The target was the RCK N-terminal domain of probable potassium channel protein 2 from Methanocaldococcus jannaschii.

Target sequence: KDHYIICGYGRLGKVVGEKFIEENIPFIAIDINEDVLKEEYEKYPDKFLYIVGDAKKEEVLKKAKIDKAKGLIATLPSDADNVFLTLTARELNPNILITAKADEKEAIRKLKIAGANRVVS

Starting antibody Fv, numbered sequentially along each chain: VH: EVQLVQSGAEVKKPGSSVKVSCKASGYSFISSIISWVRQAPGQGLEWMGEIEVIFDLKYYAQKFQGRVTITADESTSTAYMELSSLRSEDTAVYYCARISDSDNTAFDYWGQGTLVTVSS VL: NFMLTQPHSVSESPGKTVTISCTRSSGSISSQSVQWYQQRPGSAPTTVIYRNDERPSGVPDRFSGSIDSSSNSASLTISGLKTEDEADYYCQSWDQPSLSTVFGGGTKLTVL

In silico complex, binder last:
Amino acid sequence: KDHYIICGYGRLGKVVGEKFIEENIPFIAIDINEDVLKEEYEKYPDKFLYIVGDAKKEEVLKKAKIDKAKGLIATLPSDADNVFLTLTARELNPNILITAKADEKEAIRKLKIAGANRVVS
Amino acid sequence: EVQLVQSGAEVKKPGSSVKVSCKASGYSFISSIISWVRQAPGQGLEWMGEIEVIFDLKYYAQKFQGRVTITADESTSTAYMELSSLRSEDTAVYYCARISDSDNTAFDYWGQGTLVTVSS
Amino acid sequence: NFMLTQPHSVSESPGKTVTISCTRSSGSISSQSVQWYQQRPGSAPTTVIYRNDERPSGVPDRFSGSIDSSSNSASLTISGLKTEDEADYYCQSWDQPSLSTVFGGGTKLTVL
């Protein structure tokens, strides 16, 4: 599939998702808050694909076809959740490009250890 | 197809700066990671740093910290590398290279190279 | 950071097989993918192997890559050598702790 997975569709996730829509880059957005996803879907019904669920769960990532994905963007609200998500994603796909958000400086090192290729502060 | 086309050769004086451009075509530039690699005459390849375009996220090799600045312009699909405080040992061919879609640690396309000569 | 050590030069006759080694100084060679690049004189590098043993489209199957965990090394093997294979060859891998790329010192292949 060679798509991206955006985990967490808050401020950063939406910025990335809308750039992907503008550039016709295939992606799937995951968020536990269905309202945020439905609002974006109403703006871009033909281009915005989404899954309502917890991106930390293996079954949700498998539903997003993580084994065929090119990249994953970990932008959940908490650093701890992004560390856990990064670990899980790397376990499911050793080669996927993972870019993860870190709010705290000490989370940067933990995200690198978890397998993130890039960390955004 | 995918191409990386670099700016032309430059001759510079010690202490000055050089800015090399790398224009990408044939793919979506914003989803790419562009690295800069140099090669002094008769020497091997030396990684200088990179930029993940969508996040404007930059990493620099320790050796070049403080002297190198890597940027990108999404509107022109062009990456730039600027090296300041040039010395004669900075004479080299400078390459841009794209991180592969297939493996996030491999380069799949390289620019043609830009010779920068630093001499008095 | 770790180092990747390659022989400075290797030579072999047309039609024969050559193997170029790439030894990792610390940490496991298997922890990250190893890539191989060919650079002909006056030209930019091109990728001949990525992910240890995979060939990009257009690279002949006489180019192969392998990993040897016991010697902590990667190898590029070129069979059926042609004069056009005369080039410099670089191995490359990723350093996860520093999020940076490491190149080997390069090997000059001469086809006699």

All structures and binding effects here came from computation rather than measurement.

The first trial combined VH p.Ile54Gln and p.Asn104Val, and it ranked far worse than the start. VH Ile54 had rested against target Lys19 and Phe20, while VH Asn104 had hydrogen-bonded to the target backbone at Asn95 and Ile96. The variant could not be placed reliably, so the cost of either change remained unclear.

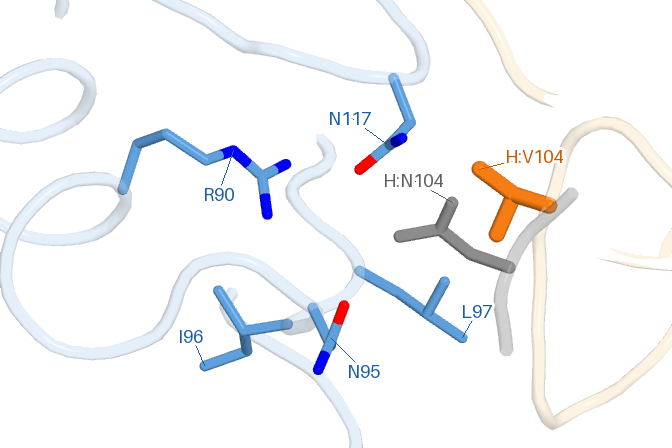
VH p.Asn104Val, with the old side chain in gray, the new one in orange and target residues including Asn95, Ile96, Leu97 and Asn117 in blue. In every panel, a dashed line is a polar contact in that particular model; a bond that most other predictions lack is treated as absent in the text.

VH p.Ser31Thr and p.Asp103Ser with VL p.Pro97Leu ranked better, and all three entered the parent sequence. VH Thr31 gave up a backbone hydrogen bond to target Tyr4 but packed against both Tyr4 and Ile25. VL Leu97 gained a backbone hydrogen bond to target Lys112, perhaps because removing proline freed the main chain. VH position 103 had little contact before or after.

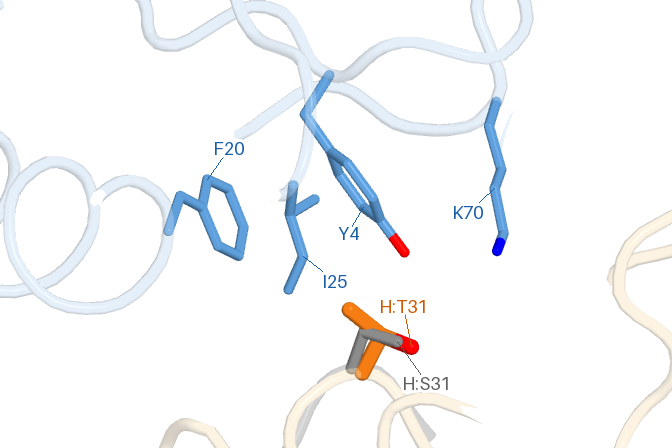
VH p.Ser31Thr beside target Tyr4, Phe20, Ile25 and Lys70.

Adding VH p.Thr31Ile and p.Asn104Pro with VL p.Trp94Tyr gave a design that ranked higher and became the parent sequence. VH Ile31 offered target Tyr4 and Ile25 a more hydrophobic partner. VH Pro104 lacked the asparagine's hydrogen bonds but nestled against target Asn95, Leu97 and Asn117, possibly stiffening CDR-H3. VL Tyr94 traded packing on target Arg118 for a hydrogen bond to the Asn117 backbone. No single change could be credited.

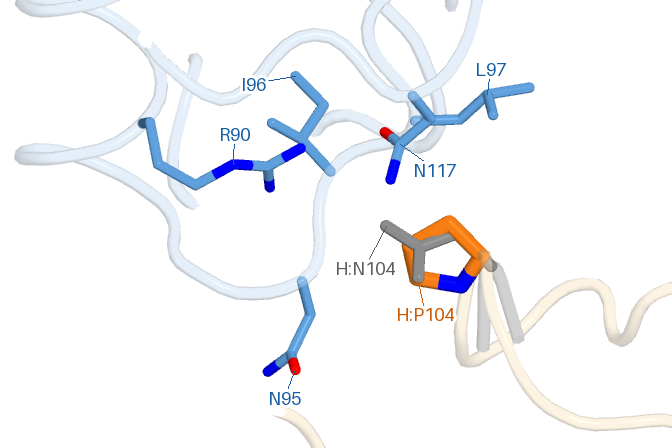
VH p.Asn104Pro among target Asn95, Ile96, Leu97 and Asn117.

With VH p.Glu50Ile and p.Tyr59Trp, the design probably ranked lower, and the parent sequence stayed. VH Ile50 could not replace the glutamate's salt bridge to target Arg118. VH Trp59 only grazed target Lys112, where the tyrosine had lain against Arg118 and hydrogen-bonded to the Val119 backbone. A looser hold on this target strand was a plausible explanation.

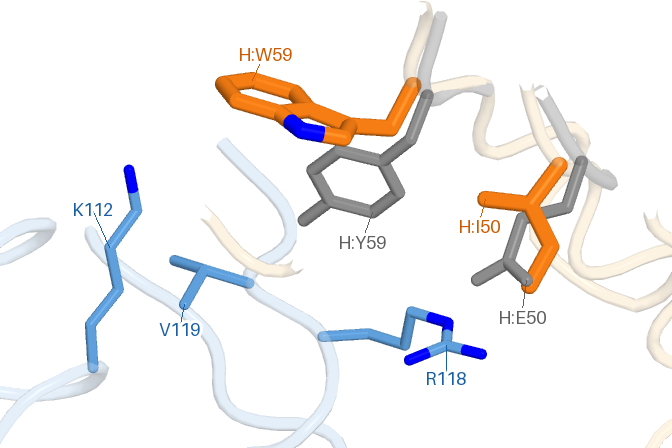
VH p.Tyr59Trp and p.Glu50Ile with target Lys112, Arg118 and Val119.

The next trial, VH p.Phe55Leu with VL p.Ser30Thr and p.Leu97Met, ranked about the same and was not kept. VH Leu55 still met target Leu12 and Val16 but no longer reached Ile73, Thr99 or Val120. VL Met97 packed against target Lys112 and Ile113, which leucine only brushed in the parent sequence, and made a backbone hydrogen bond to Lys112. VL position 30 stayed off the interface. Gains and losses may have cancelled.

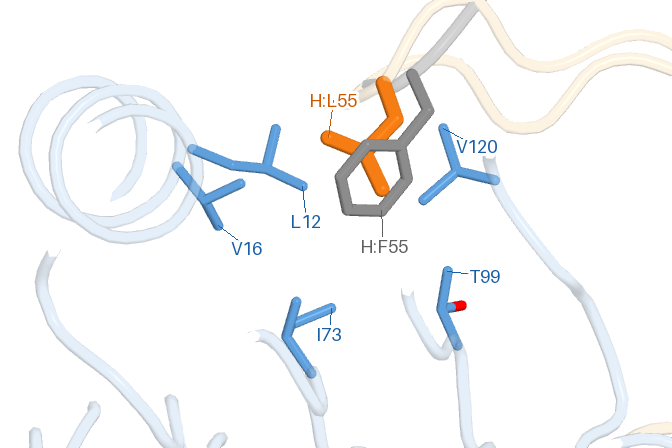
VH p.Phe55Leu with target Leu12, Val16, Ile73, Thr99 and Val120.

VH p.Leu57Arg, p.Asp101Tyr and p.Pro104Phe together were expected to give a far weaker binder. No dependable binding mode emerged, so only the old contacts offered clues. The changes put a positive charge where VH Leu57 had touched target Arg118, removed the VH Asp101 carboxylate that paired with target Lys70, and replaced compact VH Pro104 with a bulky aromatic. Any of these could have hurt.

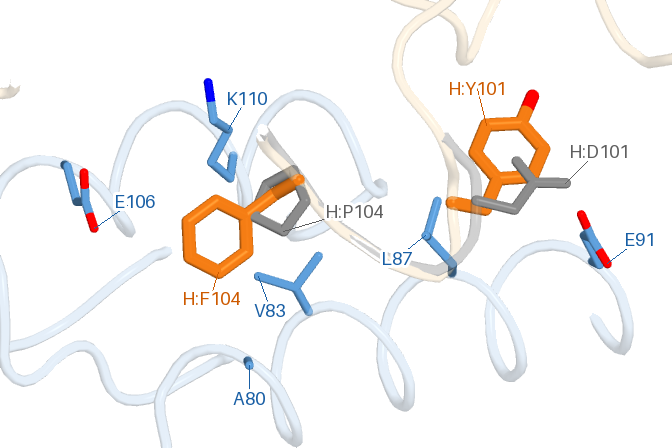
VH p.Pro104Phe and p.Asp101Tyr, with the old binder laid onto the new pose, near target Ala80, Val83, Leu87, Glu91, Glu106 and Lys110.

A variant carrying VH p.Ile30Arg and p.Ile33Glu with VL p.Gln96Thr ranked far lower. VH Ile30 had leaned on target Lys19 and Glu23, VH Ile33 had covered target Leu97 and Arg118, and VL Gln96 had hydrogen-bonded to the target backbone at Lys112 and Ala116. The new contacts were too uncertain to read, though burying charges in place of isoleucines may have been costly.

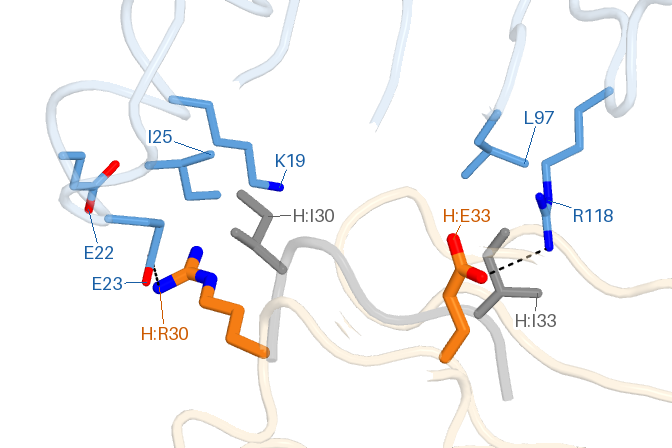
VH p.Ile30Arg and p.Ile33Glu near target Lys19, Glu23, Leu97 and Arg118.

Combining VH p.Ile33Glu and p.Leu57Trp with VL p.Tyr94Arg also ranked far worse. In the parent sequence, VH Ile33 and VH Leu57 both touched target Arg118, and VL Tyr94 bonded to the backbone of neighbouring target Asn117. That crowded area may have had trouble accepting new charges and an indole, but there was no trustworthy complex to show it.

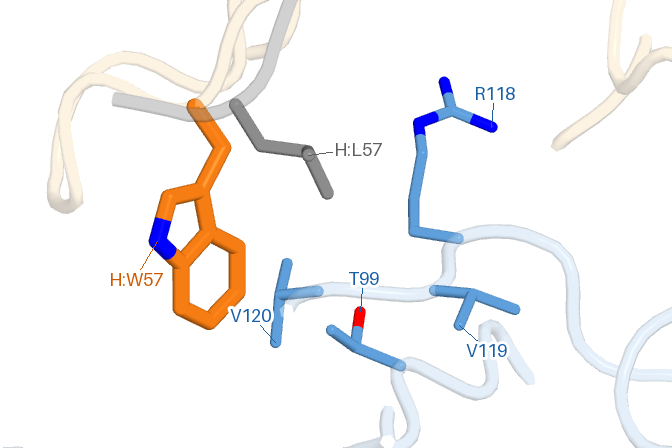
VH p.Leu57Trp beside target Thr99, Arg118, Val119 and Val120.

VH p.Glu50Gln with VL p.Leu97Glu and p.Leu99Trp was expected to be a weaker binder. VL Trp99 kept the leucine's contacts with target Lys112 and Asn117 and added Ile108, Val119 and the Ala116 backbone, while VL Glu97 made a backbone hydrogen bond to target Lys112. Neutral VH Gln50 lost the salt bridge to target Arg118, although VH Glu52 picked one up. These contacts did not readily explain the decline.

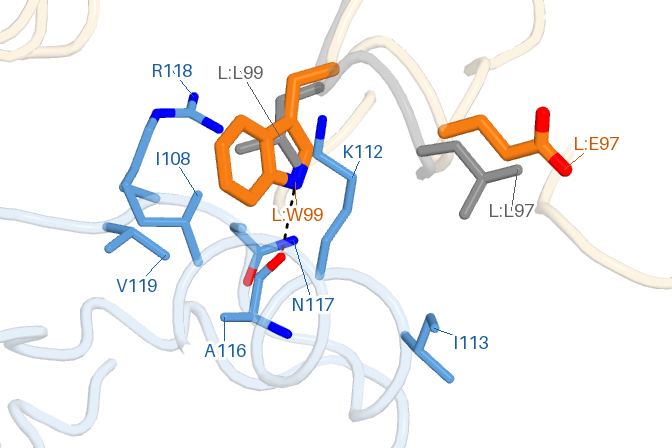
VL p.Leu99Trp and p.Leu97Glu with target Ile108, Lys112, Ile113, Ala116, Asn117 and Val119.

The trial of VH p.Ile54Val, p.Phe55Leu and p.Ser102Asn ranked lower. VH Val54 shifted its packing from target Lys19 and Phe20 to Val16 and made a backbone hydrogen bond to Lys19. VH Leu55 fell short of target Ile73 and Val120, and VH position 102 still only skimmed target Asn95. The salt bridge from VH Asp101 to target Lys70 also disappeared, so several small losses may have added up.

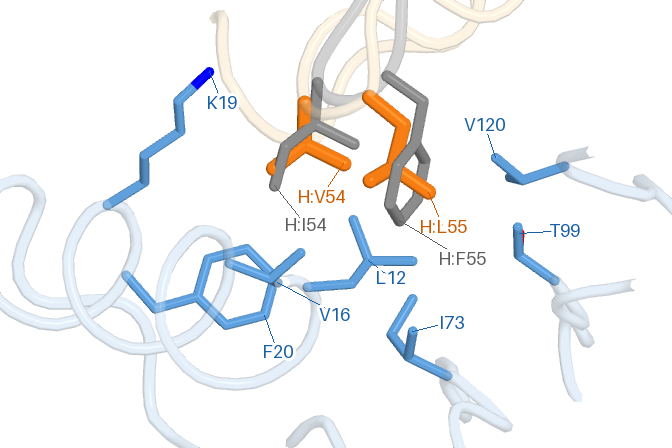
VH p.Phe55Leu and p.Ile54Val among target Leu12, Val16, Lys19, Phe20, Ile73, Thr99 and Val120.

With VH p.Ile31Phe and p.Ile54Tyr plus VL p.Arg51Tyr, the design ranked far worse. Aromatic rings replaced VH Ile31 against target Tyr4 and Ile25, VH Ile54 against target Lys19 and Phe20, and VL Arg51 against target Asn95. Crowding was a reasonable guess, but the antibody's position was left unresolved.

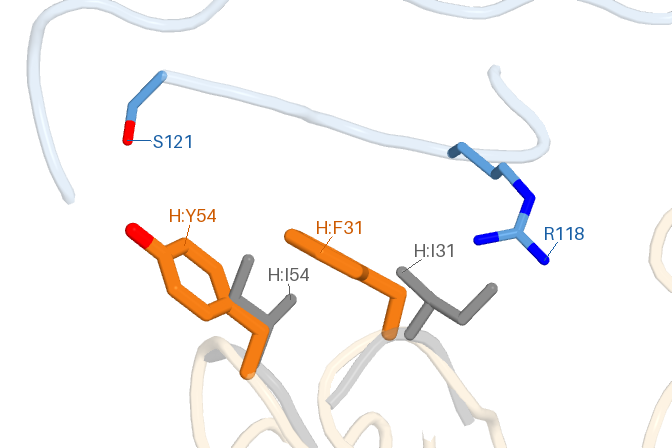
VH p.Ile31Phe and p.Ile54Tyr, with the old binder laid onto the new pose, near target Arg118 and Ser121.

VL p.Tyr94Trp and p.Leu97Met gave what was expected to be a stronger binder, and both joined the parent sequence. VL Trp94, the starting residue, exchanged the hydrogen bond to the target Asn117 backbone for packing against Arg118, a common pairing of indole and arginine. VL Met97 turned glancing contacts into packing on target Ile113 and a backbone hydrogen bond to Lys112. VH Pro104 also gained a backbone hydrogen bond to target Arg118. Either change, or both, could have supplied the benefit.

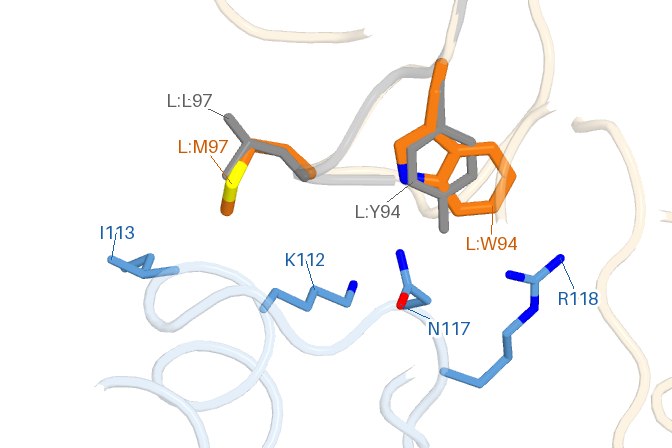
VL p.Leu97Met and p.Tyr94Trp with target Lys112, Ile113, Asn117 and Arg118.

Against this parent sequence, VH p.Ile31Thr, p.Ile54Val and p.Phe55Leu ranked about level and were not adopted. VH Thr31 retained target Tyr4 and Ile25, and VH Val54 retained target Val16, Lys19 and Phe20 while adding a backbone hydrogen bond to Lys19. VH Leu55 again missed target Ile73 and Val120. Smaller side chains seemed tolerable here, perhaps because the target helix stayed covered.

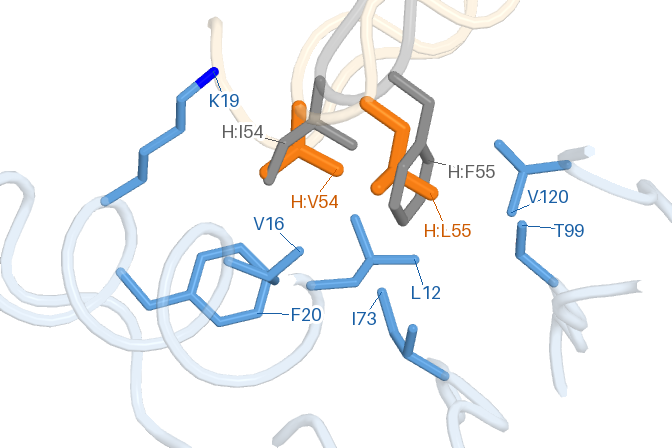
VH p.Phe55Leu and p.Ile54Val beside target Leu12, Val16, Lys19, Phe20, Ile73, Thr99 and Val120.

VH p.Ser102Thr and p.Pro104His with VL p.Arg51Ser ranked far lower. VH His104 kept only target Leu97, losing the proline's contacts with Asn95, Asn117 and Arg118. Neither VH Thr102 nor VL Ser51 held on to the target, so all three positions let go of target Asn95. This suggested that the fit against the target's loops mattered.

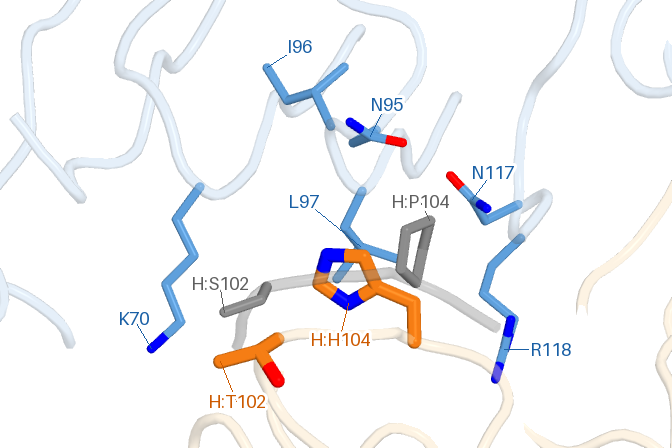
VH p.Pro104His and p.Ser102Thr near target Asn95, Leu97, Asn117 and Arg118.

The pair VH p.Ile33Asp and p.Glu52Gln was expected to give a much weaker binder. VH Asp33 formed a salt bridge with target Arg118 but lost the isoleucine's packing against Leu97 and Arg118. VH Gln52 preserved the hydrogen bond to target Thr99 and moved its packing to Arg118. The new ion pair apparently could not make up for the lost hydrophobic contact, the neutralised glutamate, or both.

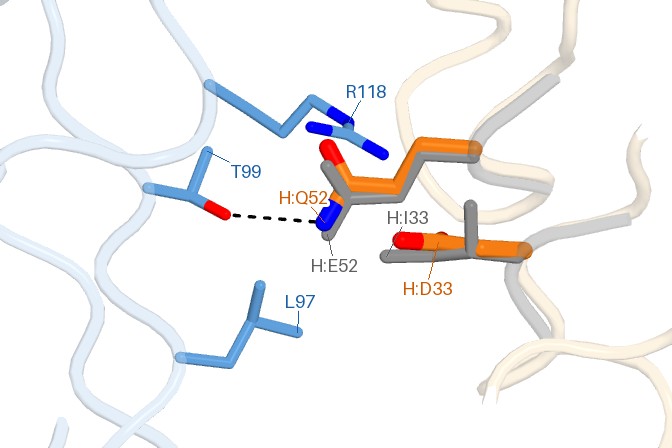
VH p.Glu52Gln and p.Ile33Asp with target Leu97, Thr99 and Arg118.

VH p.Ile54Tyr and p.Ser102Tyr with VL p.Gln96Asp ranked far worse, leaving the parent sequence unchanged. With no convincing placement, the reasons were speculative. Tyrosine may have been too large where VH Ile54 met target Val16, Lys19 and Phe20. Aspartate was also shorter than VL Gln96 and lacked its amide for donating hydrogen bonds to the target backbone.

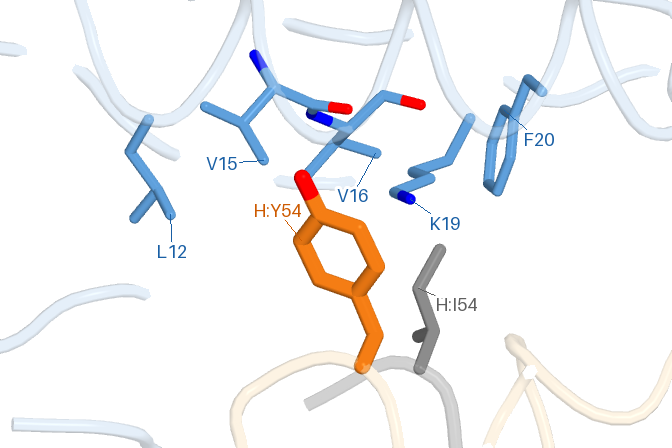
VH p.Ile54Tyr beside target Leu12, Val15, Val16, Lys19 and Phe20.

The best design of the series ranked far better than the start and had a confidently predicted interface. Its net changes were VH p.Ser31Ile, p.Asp103Ser and p.Asn104Pro, and VL p.Pro97Met.

Final sequence: VH: EVQLVQSGAEVKKPGSSVKVSCKASGYSFIISIISWVRQAPGQGLEWMGEIEVIFDLKYYAQKFQGRVTITADESTSTAYMELSSLRSEDTAVYYCARISDSSPTAFDYWGQGTLVTVSS VL: NFMLTQPHSVSESPGKTVTISCTRSSGSISSQSVQWYQQRPGSAPTTVIYRNDERPSGVPDRFSGSIDSSSNSASLTISGLKTEDEADYYCQSWDQMSLSTVFGGGTKLTVL

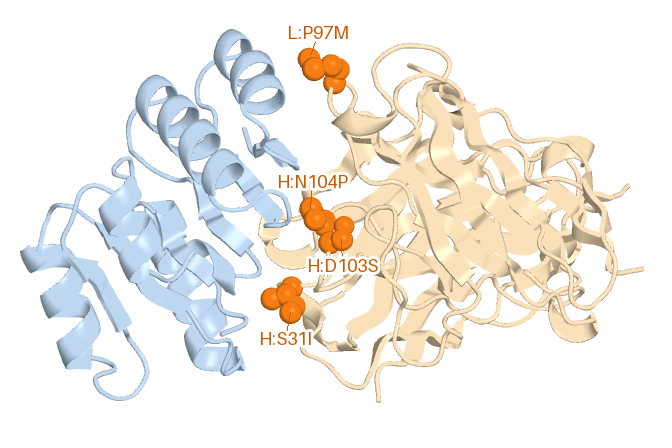
The whole final complex, with the target in pale blue, the binder in pale orange and side chains that differ from the start as orange spheres.

Overall, the predictions favored hydrophobic side chains of moderate size: VH Ile30 and Ile54 along the target helix bearing Lys19 and Phe20, VH Ile31 on target Tyr4 and Ile25, and VH Ile33 on target Leu97. VH Phe55 spanned the patch from target Leu12 and Val16 to Ile73 and Val120, although leucine was tolerated in some combinations.

Around target Arg118 they favored an acid at VH Glu50, supported by VH Leu57, VH Tyr59 and VL Trp94, with VH Glu52 hydrogen-bonded to target Thr99. The best-ranked arrangement also had compact VH Pro104 against target Asn95 and Asn117, VL Arg51 beside target Asn95, the VL Gln96 amide at the target backbone, and flexible VL Met97 on target Ile113.

They disfavored combinations containing an acid at VH 33, glutamine or tyrosine at VH 54, arginine or tryptophan at VH 57, an aromatic ring at VH 104, a shorter residue at VL 96, and probably the loss of charge at VH 50. Since every trial bundled changes, these were patterns across variants rather than isolated effects.